The target is a DUF86 domain-containing protein from Brachybacterium.

Target sequence: MTDDRPSLDELRSALDEIIAQVDYIRAHGGGAFCAPDVKSQVLQSAACHLIIQFQAVLEDLPAGFPATNADLPFVAVRGMRNRLAHGYGDVDSVLLWNTLDEDLPIFIAELKRRLG

Starting binder sequence: NEEKKKKRLKAEKELKKFLQEYRKLLRKKFTGKKAKVILATAGLFLTQAYLRIKPGDSADVIEKIKKQVEKDLDKFEEWAKKMLAAGKKGDDDD

Predicted complex (target, then binder):
Amino acid sequence: MTDDRPSLDELRSALDEIIAQVDYIRAHGGGAFCAPDVKSQVLQSAACHLIIQFQAVLEDLPAGFPATNADLPFVAVRGMRNRLAHGYGDVDSVLLWNTLDEDLPIFIAELKRRLG
Amino acid sequence: NEEKKKKRLKAEKELKKFLQEYRKLLRKKFTGKKAKVILATAGLFLTQAYLRIKPGDSADVIEKIKKQVEKDLDKFEEWAKKMLAAGKKGDDDD
């Protein structure tokens, strides 16, 4: 019941940890990420976990921040977390790759900029 | 039955193709530094839209999802054009 919300610096550090892991996955390339083998399954599972972890960080943002930054895709990320947390196996690998390779890095960078 | 399964697979493939092709069109329409955030926002919406499909959804349900996505994207493009026009006279990024 005390304040358990992380500081802005702790939020930035959590985002940096997520980006470091996203960058590690990206370094393998889209081909390896989307291949029909066990290595790609591990990378895709890690990518799903990072999206879930990212949503947890978004839930720790200062009260009102999502409402005052409604142009950012908070609802879409929450929707993705909800589907991924159920463990459905038929996530399209190309769409998941685009999320990690393009969309998340840009969103996280803009989020960090707006946090000041 | 086999006819329902075939119709579902076709609807799912059509939605996926639509989403991938639409992302390419957006990259042509929205360029520049401020477009990066707009395009990332669109990409997350498109990925989330595909994830709405549940196991067992019929072709009709998938088609309804596609039509709702089309409406959402029309509104998104109107918003994006306004955001770029309003910010065109703004400062460079920091």

All structures and effects described here are computed predictions, and none has been confirmed by experiment.

## Mutant 1: Q48N and Y50K

In this model, Q48N and Y50K appear to leave the binder worse at binding the target. Both lie in binder helix 2. N48 forms hydrogen bonds with target A76, M80 and R83 but no longer packs against G79, while K50 keeps only L95 of the tyrosine's two target partners, D92 and L95. Binder R52 also approaches target R83, which may add repulsion. The starting design remains the incumbent, the best so far.

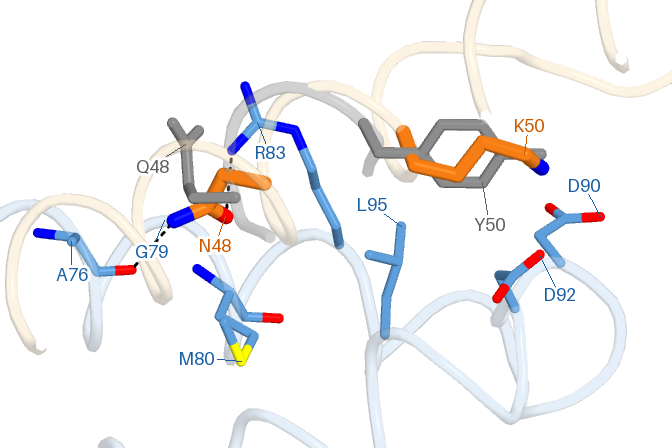
Q48N and Y50K near target M80, R83, D92 and L95, with old side chains gray, new ones orange and target residues blue. The close-ups each come from a single predicted structure, whose polar contacts are dashed; the description keeps to bonds found in a majority of the models.

## Mutant 2: A40K and W79Y

Predicted binding with A40K and W79Y worsens sharply. No reliable complex emerges, so the new contacts are unknown. In the incumbent, A40 in helix 2 fits against target D103 and I106, and W79 in helix 3 rests on target D71. A long, charged lysine may suit the alanine's site poorly, though either replacement could be responsible.

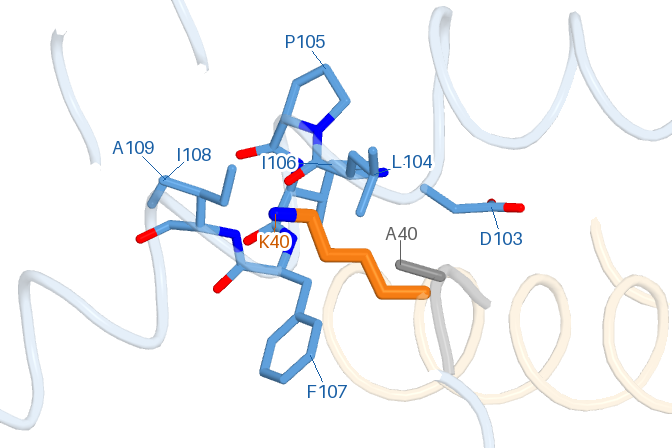
A40K overlaid on the incumbent's pose, near target D103, I106 and F107.

## Mutant 3: R27K and L44F

The predicted affinity with R27K and L44F is essentially unaltered. K27, in helix 1, preserves the salt bridge to target E102. L44, in helix 2, packs against target P73, M80, D103 and F107, and phenylalanine extends this to V77, T99 and L104. Binder T47, however, loses its hydrogen bond to target T99, perhaps offsetting the added packing. The incumbent stays.

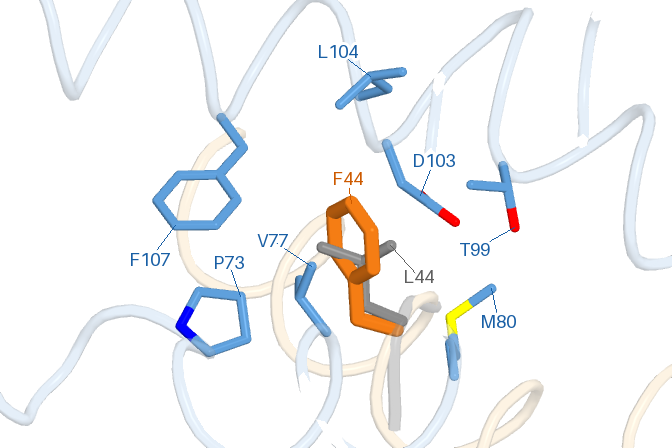
L44F among target P73, V77, M80, L104 and F107.

## Mutant 4: V37P and I53P

The modelled interaction between the target and the V37P, I53P mutant suffers badly. V37 packs against target E110, whereas proline only grazes it and I106. In the loop after helix 2, position 53 loses its faint contact with target R83, and binder R23 leaves target N98. Proline lacks a backbone hydrogen-bond donor, so it may disturb the helix, the loop or both.

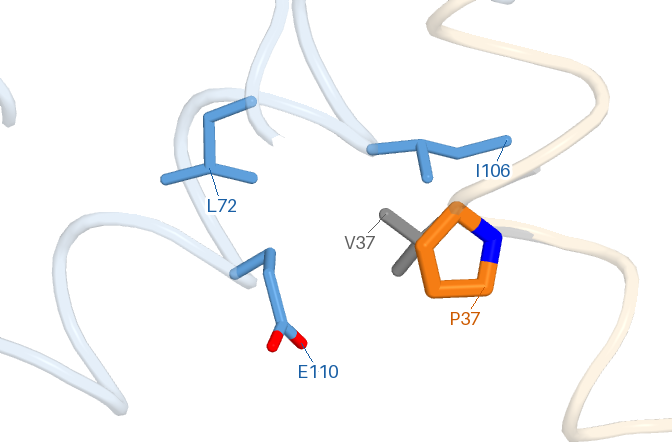
V37P beside target L72, I106 and E110.

## Mutant 5: T41Y and F45K

With T41Y and F45K in place, predicted binding falls. Y41 extends the threonine's contact with target P73 to D71 and L72. One helical turn along, K45 nearly loses the contact that phenylalanine makes with target A76, and binder R23 again leaves target N98. The lost hydrophobic packing plausibly outweighs the tyrosine's reach.

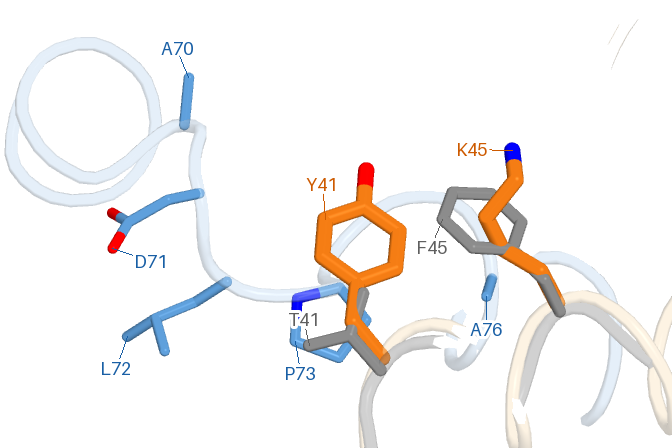
T41Y and F45K near target D71, L72, P73 and A76.

## Mutant 6: L44Y and K54E

Introducing L44Y and K54E greatly lowers the binder's predicted affinity, and the model cannot place it with confidence. Loop residue K54 lies near target R83, so glutamate would be expected to relieve a repulsion. Suspicion therefore falls on Y44, which would bring a polar hydroxyl into the largely hydrophobic site that accepts phenylalanine, although its effect is not isolated.

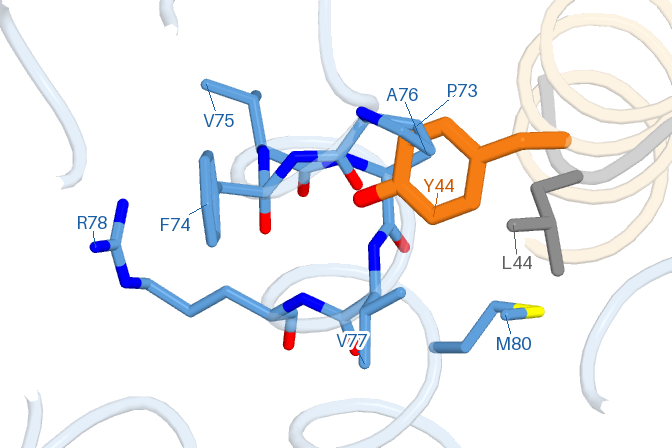
L44Y overlaid on the incumbent's pose, near target P73, V77 and M80.

## Mutant 7: Q48R and L51I

In this model, Q48R and L51I appear to leave the binder much worse at binding. I51 retains the leucine's contacts with target M80, R83 and V91. R48 keeps target A76 and G79 but loses M80, and its positive charge is probably unwelcome near target R83. Binder R23 and T47 also lose their contacts with target N98 and T99, respectively.

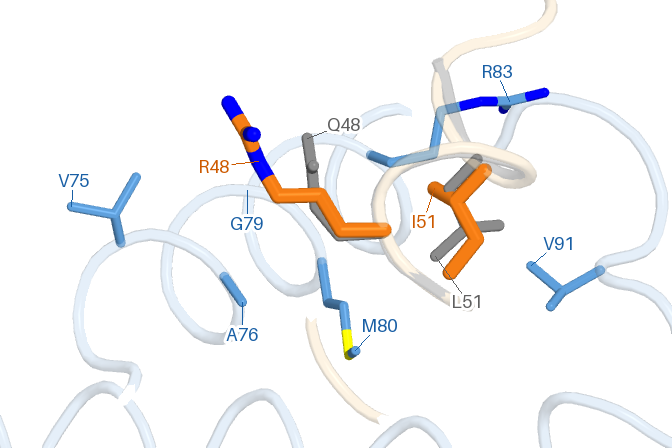
Q48R and L51I near target G79, M80, R83 and V91.

## Mutant 8: K36S and V37E

Computed binding with K36S and V37E worsens severely, with no dependable arrangement of the complex. In the incumbent, these helix 2 residues pack against target I106 and E110, respectively. Serine may be too short to reach I106, and glutamate would set one negative charge against another at E110.

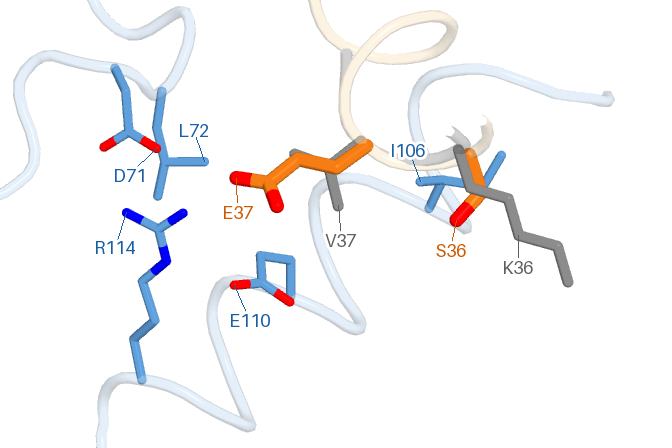
K36S and V37E overlaid on the incumbent's pose, near target I106 and E110.

## Mutant 9: E12K and Y50F

The predicted affinity with E12K and Y50F is improved. E12, in helix 1, has no stable target contact, whereas K12 forms a salt bridge with target D90, as binder R8 now does too. F50 keeps the ring against target D92 and L95. Binder K16 gains packing on target V94, and T47 a hydrogen bond to the target's L95 backbone. Charge reversal beside an acidic loop is the likeliest explanation. This mutant becomes the incumbent.

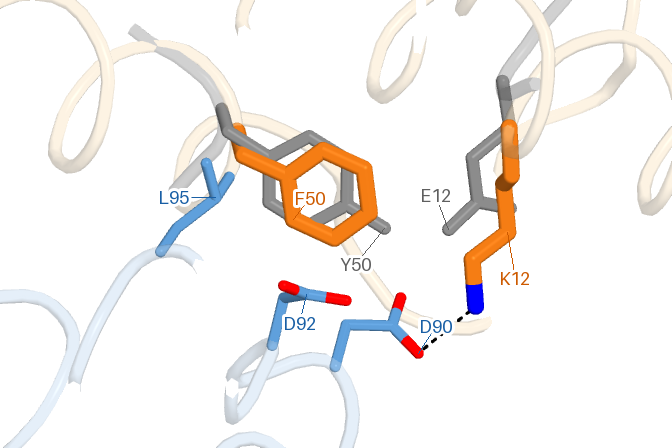
E12K and Y50F beside target D90, D92 and L95.

## Mutant 10: K12M and T41S

The predicted interaction between the target and the K12M, T41S mutant suffers. Methionine touches target D90 but cannot form the lysine's salt bridge, and binder K16 loses target V94. S41 still meets target P73, with one methyl group fewer. The result supports a positive charge at 12, though the serine may share the cost.

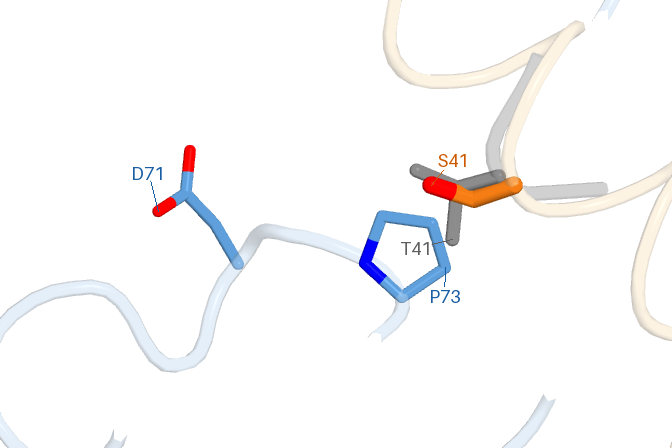
T41S beside target D71 and P73.

## Mutant 11: Q48D and R52M

With Q48D and R52M in place, predicted binding rises. D48 keeps the glutamine's packing against target G79 and M80, adding a hydrogen bond to the M80 backbone and a salt bridge with target R83. One turn along helix 2, M52 packs against R83, which R52 scarcely reaches. Together they give this target arginine an opposite charge and remove a like one, which probably explains the gain. Both join the incumbent.

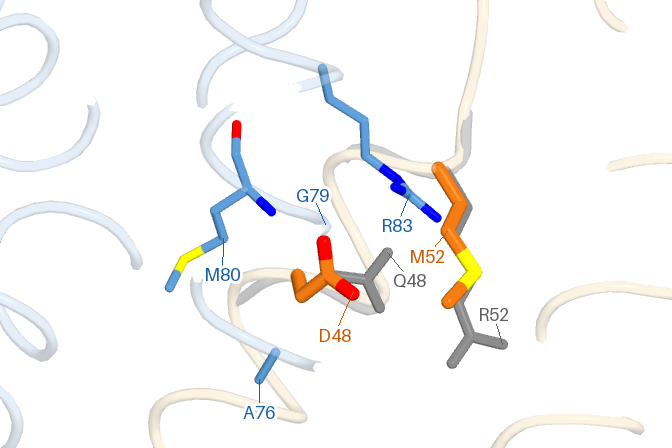
Q48D and R52M near target G79, M80 and R83.

## Mutant 12: D48A and A59P

Introducing D48A and A59P lowers the predicted affinity. A48 packs against target A76 and M80 but forfeits the aspartate's hydrogen bond and its salt bridge to target R83. Binder R8 also loses its salt bridge to target D90. Position 59 makes no lasting target contact with either residue, so losing D48 is the simpler explanation, although proline could disturb helix 3.

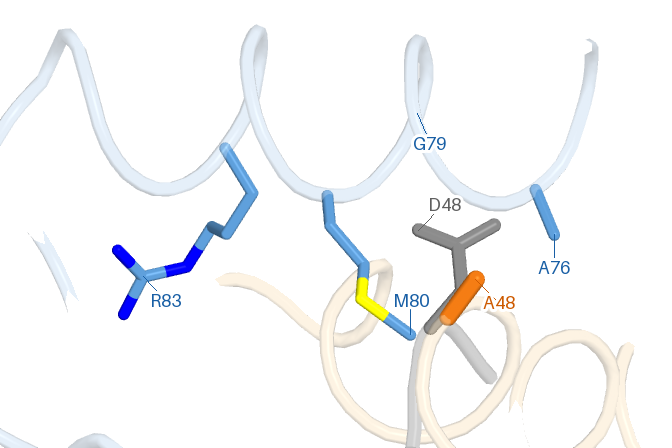
D48A beside target A76, G79, M80 and R83.

## Mutant 13: R27N and A40F

In this model, R27N and A40F appear to leave the binder worse at binding. N27 gives up the salt bridge to target E102, and binder R8 loses its own to target D90. F40 adds target L72, P73, F107 and E110 to the alanine's partners. The wider contact may not repay the lost charge pairs, or the ring may crowd the site.

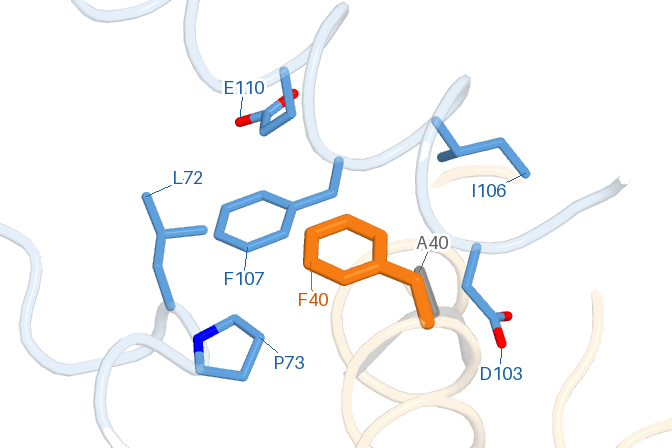
A40F among target L72, P73, I106, F107 and E110.

## Mutant 14: G43A and L44Q

Predicted binding with G43A and L44Q worsens greatly, and no trustworthy complex forms. Glutamine would put a polar amide where leucine meets target P73, M80 and F107, echoing the concern with Y44. G43 lightly brushes target D103, and an added methyl group there might also interfere.

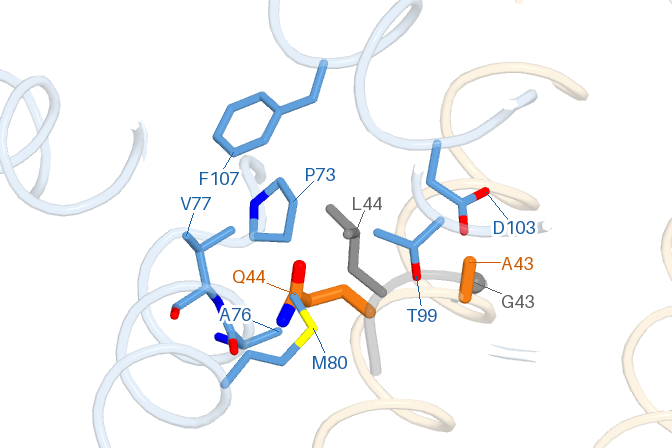
G43A and L44Q overlaid on the incumbent's pose, near target M80, D103 and F107.

## Mutant 15: L19I and M52F

The predicted affinity with L19I and M52F is about the same. I19, in helix 1, makes firmer contact with target L95 than leucine does, and F52 takes over the methionine's packing against target R83. Binder T47 loses its hydrogen bonds to target L95 and T99, possibly cancelling any benefit. Neither replacement is kept.

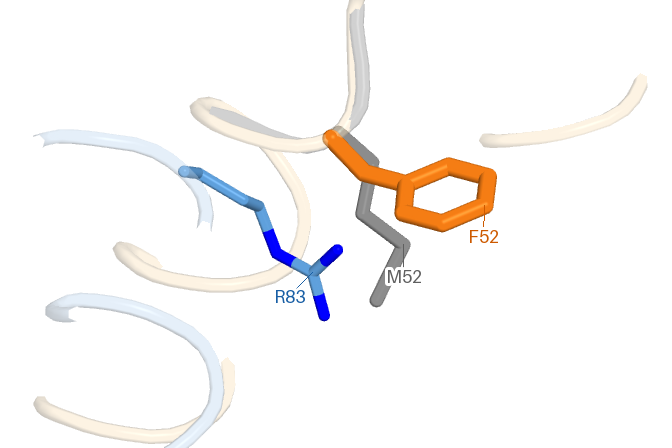
M52F beside target R83.

## Mutant 16: Q20L and F50Y

The modelled interaction between the target and the Q20L, F50Y mutant benefits. Q20, in helix 1, only skims target V94 and L95, whereas leucine packs against both, a natural hydrophobic match. The restored Y50 adds target D90 to the ring's contacts. Binder L19 also settles against target L95, R27 pairs with target D103, and F45 packs on target A76. Either replacement may contribute, and both enter the incumbent.

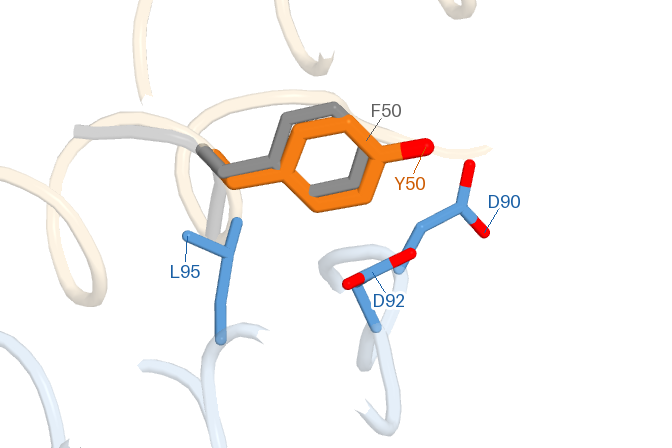
F50Y beside target D90, D92 and L95.

## Mutant 17: L44F and E63K

With L44F and E63K in place, predicted binding stays about level. F44 again reaches target V77, T99 and L104, but now loses M80. Position 63, in helix 3, has no steady target partner before or after. Binder T41 gains a hydrogen bond to the target's D71 backbone, while I53 loses one to target D90. These exchanges seem to balance, and the incumbent stands.

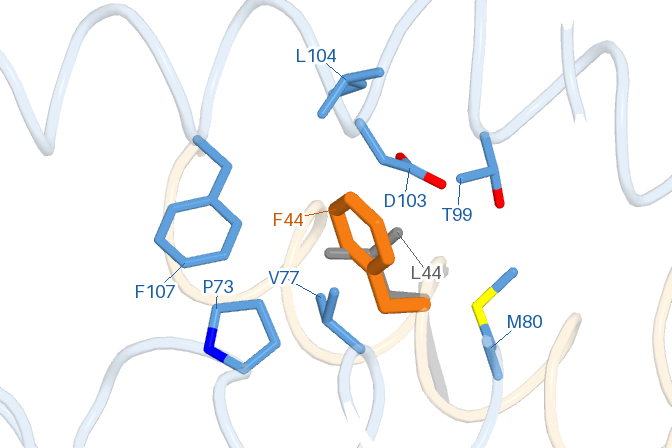
L44F among target P73, V77, M80, T99 and F107.

## The final design

Mutant 16 is the best overall, with a confidently modelled interface and far better predicted binding than the start. It carries E12K, Q20L, Q48D and R52M, with position 50 back at tyrosine.

Final binder sequence: NEEKKKKRLKAKKELKKFLLEYRKLLRKKFTGKKAKVILATAGLFLTDAYLMIKPGDSADVIEKIKKQVEKDLDKFEEWAKKMLAAGKKGDDDD

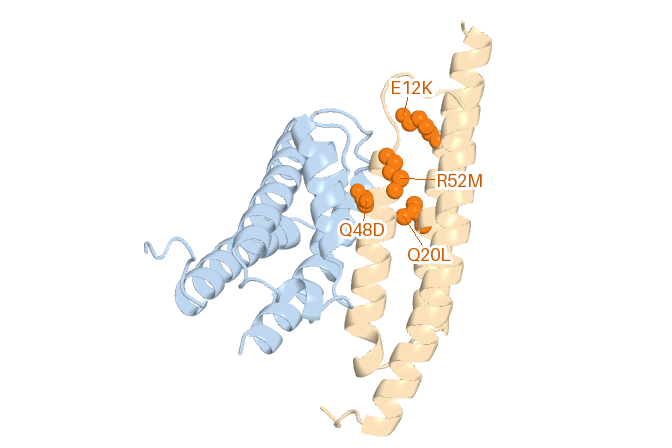
The final complex, with the target pale blue, the binder pale orange and side chains that differ from the start as orange spheres.

## What the target wants

Because the replacements come in pairs, preferences at single positions are inferences. On binder helix 1, the predictions favor positive side chains facing the target's acidic residues: R8 and K12 at D90, K16 at D92, and R23 and R27 at E102 and D103, with lysine also tolerated at 27. Hydrophobic residues at 19 and 20 cover target L95 and V94.

On helix 2, they favor leucine or phenylalanine at 44, against target P73 and F107, and an aromatic ring at 50, against target D92 and L95. Target R83 is best met by aspartate at 48 and an uncharged, hydrophobic residue at 52, with L51 packed alongside. V37, A40, T41, F45 and the hydrogen-bonding T47 complete this face.

The predictions argue against polar groups at 44, positive charge near target R83, and proline or glutamate at 37. They also discourage long or bulky residues at 40, lysine in place of the rings at 45 and 50, and giving up a salt bridge merely to touch more of the target.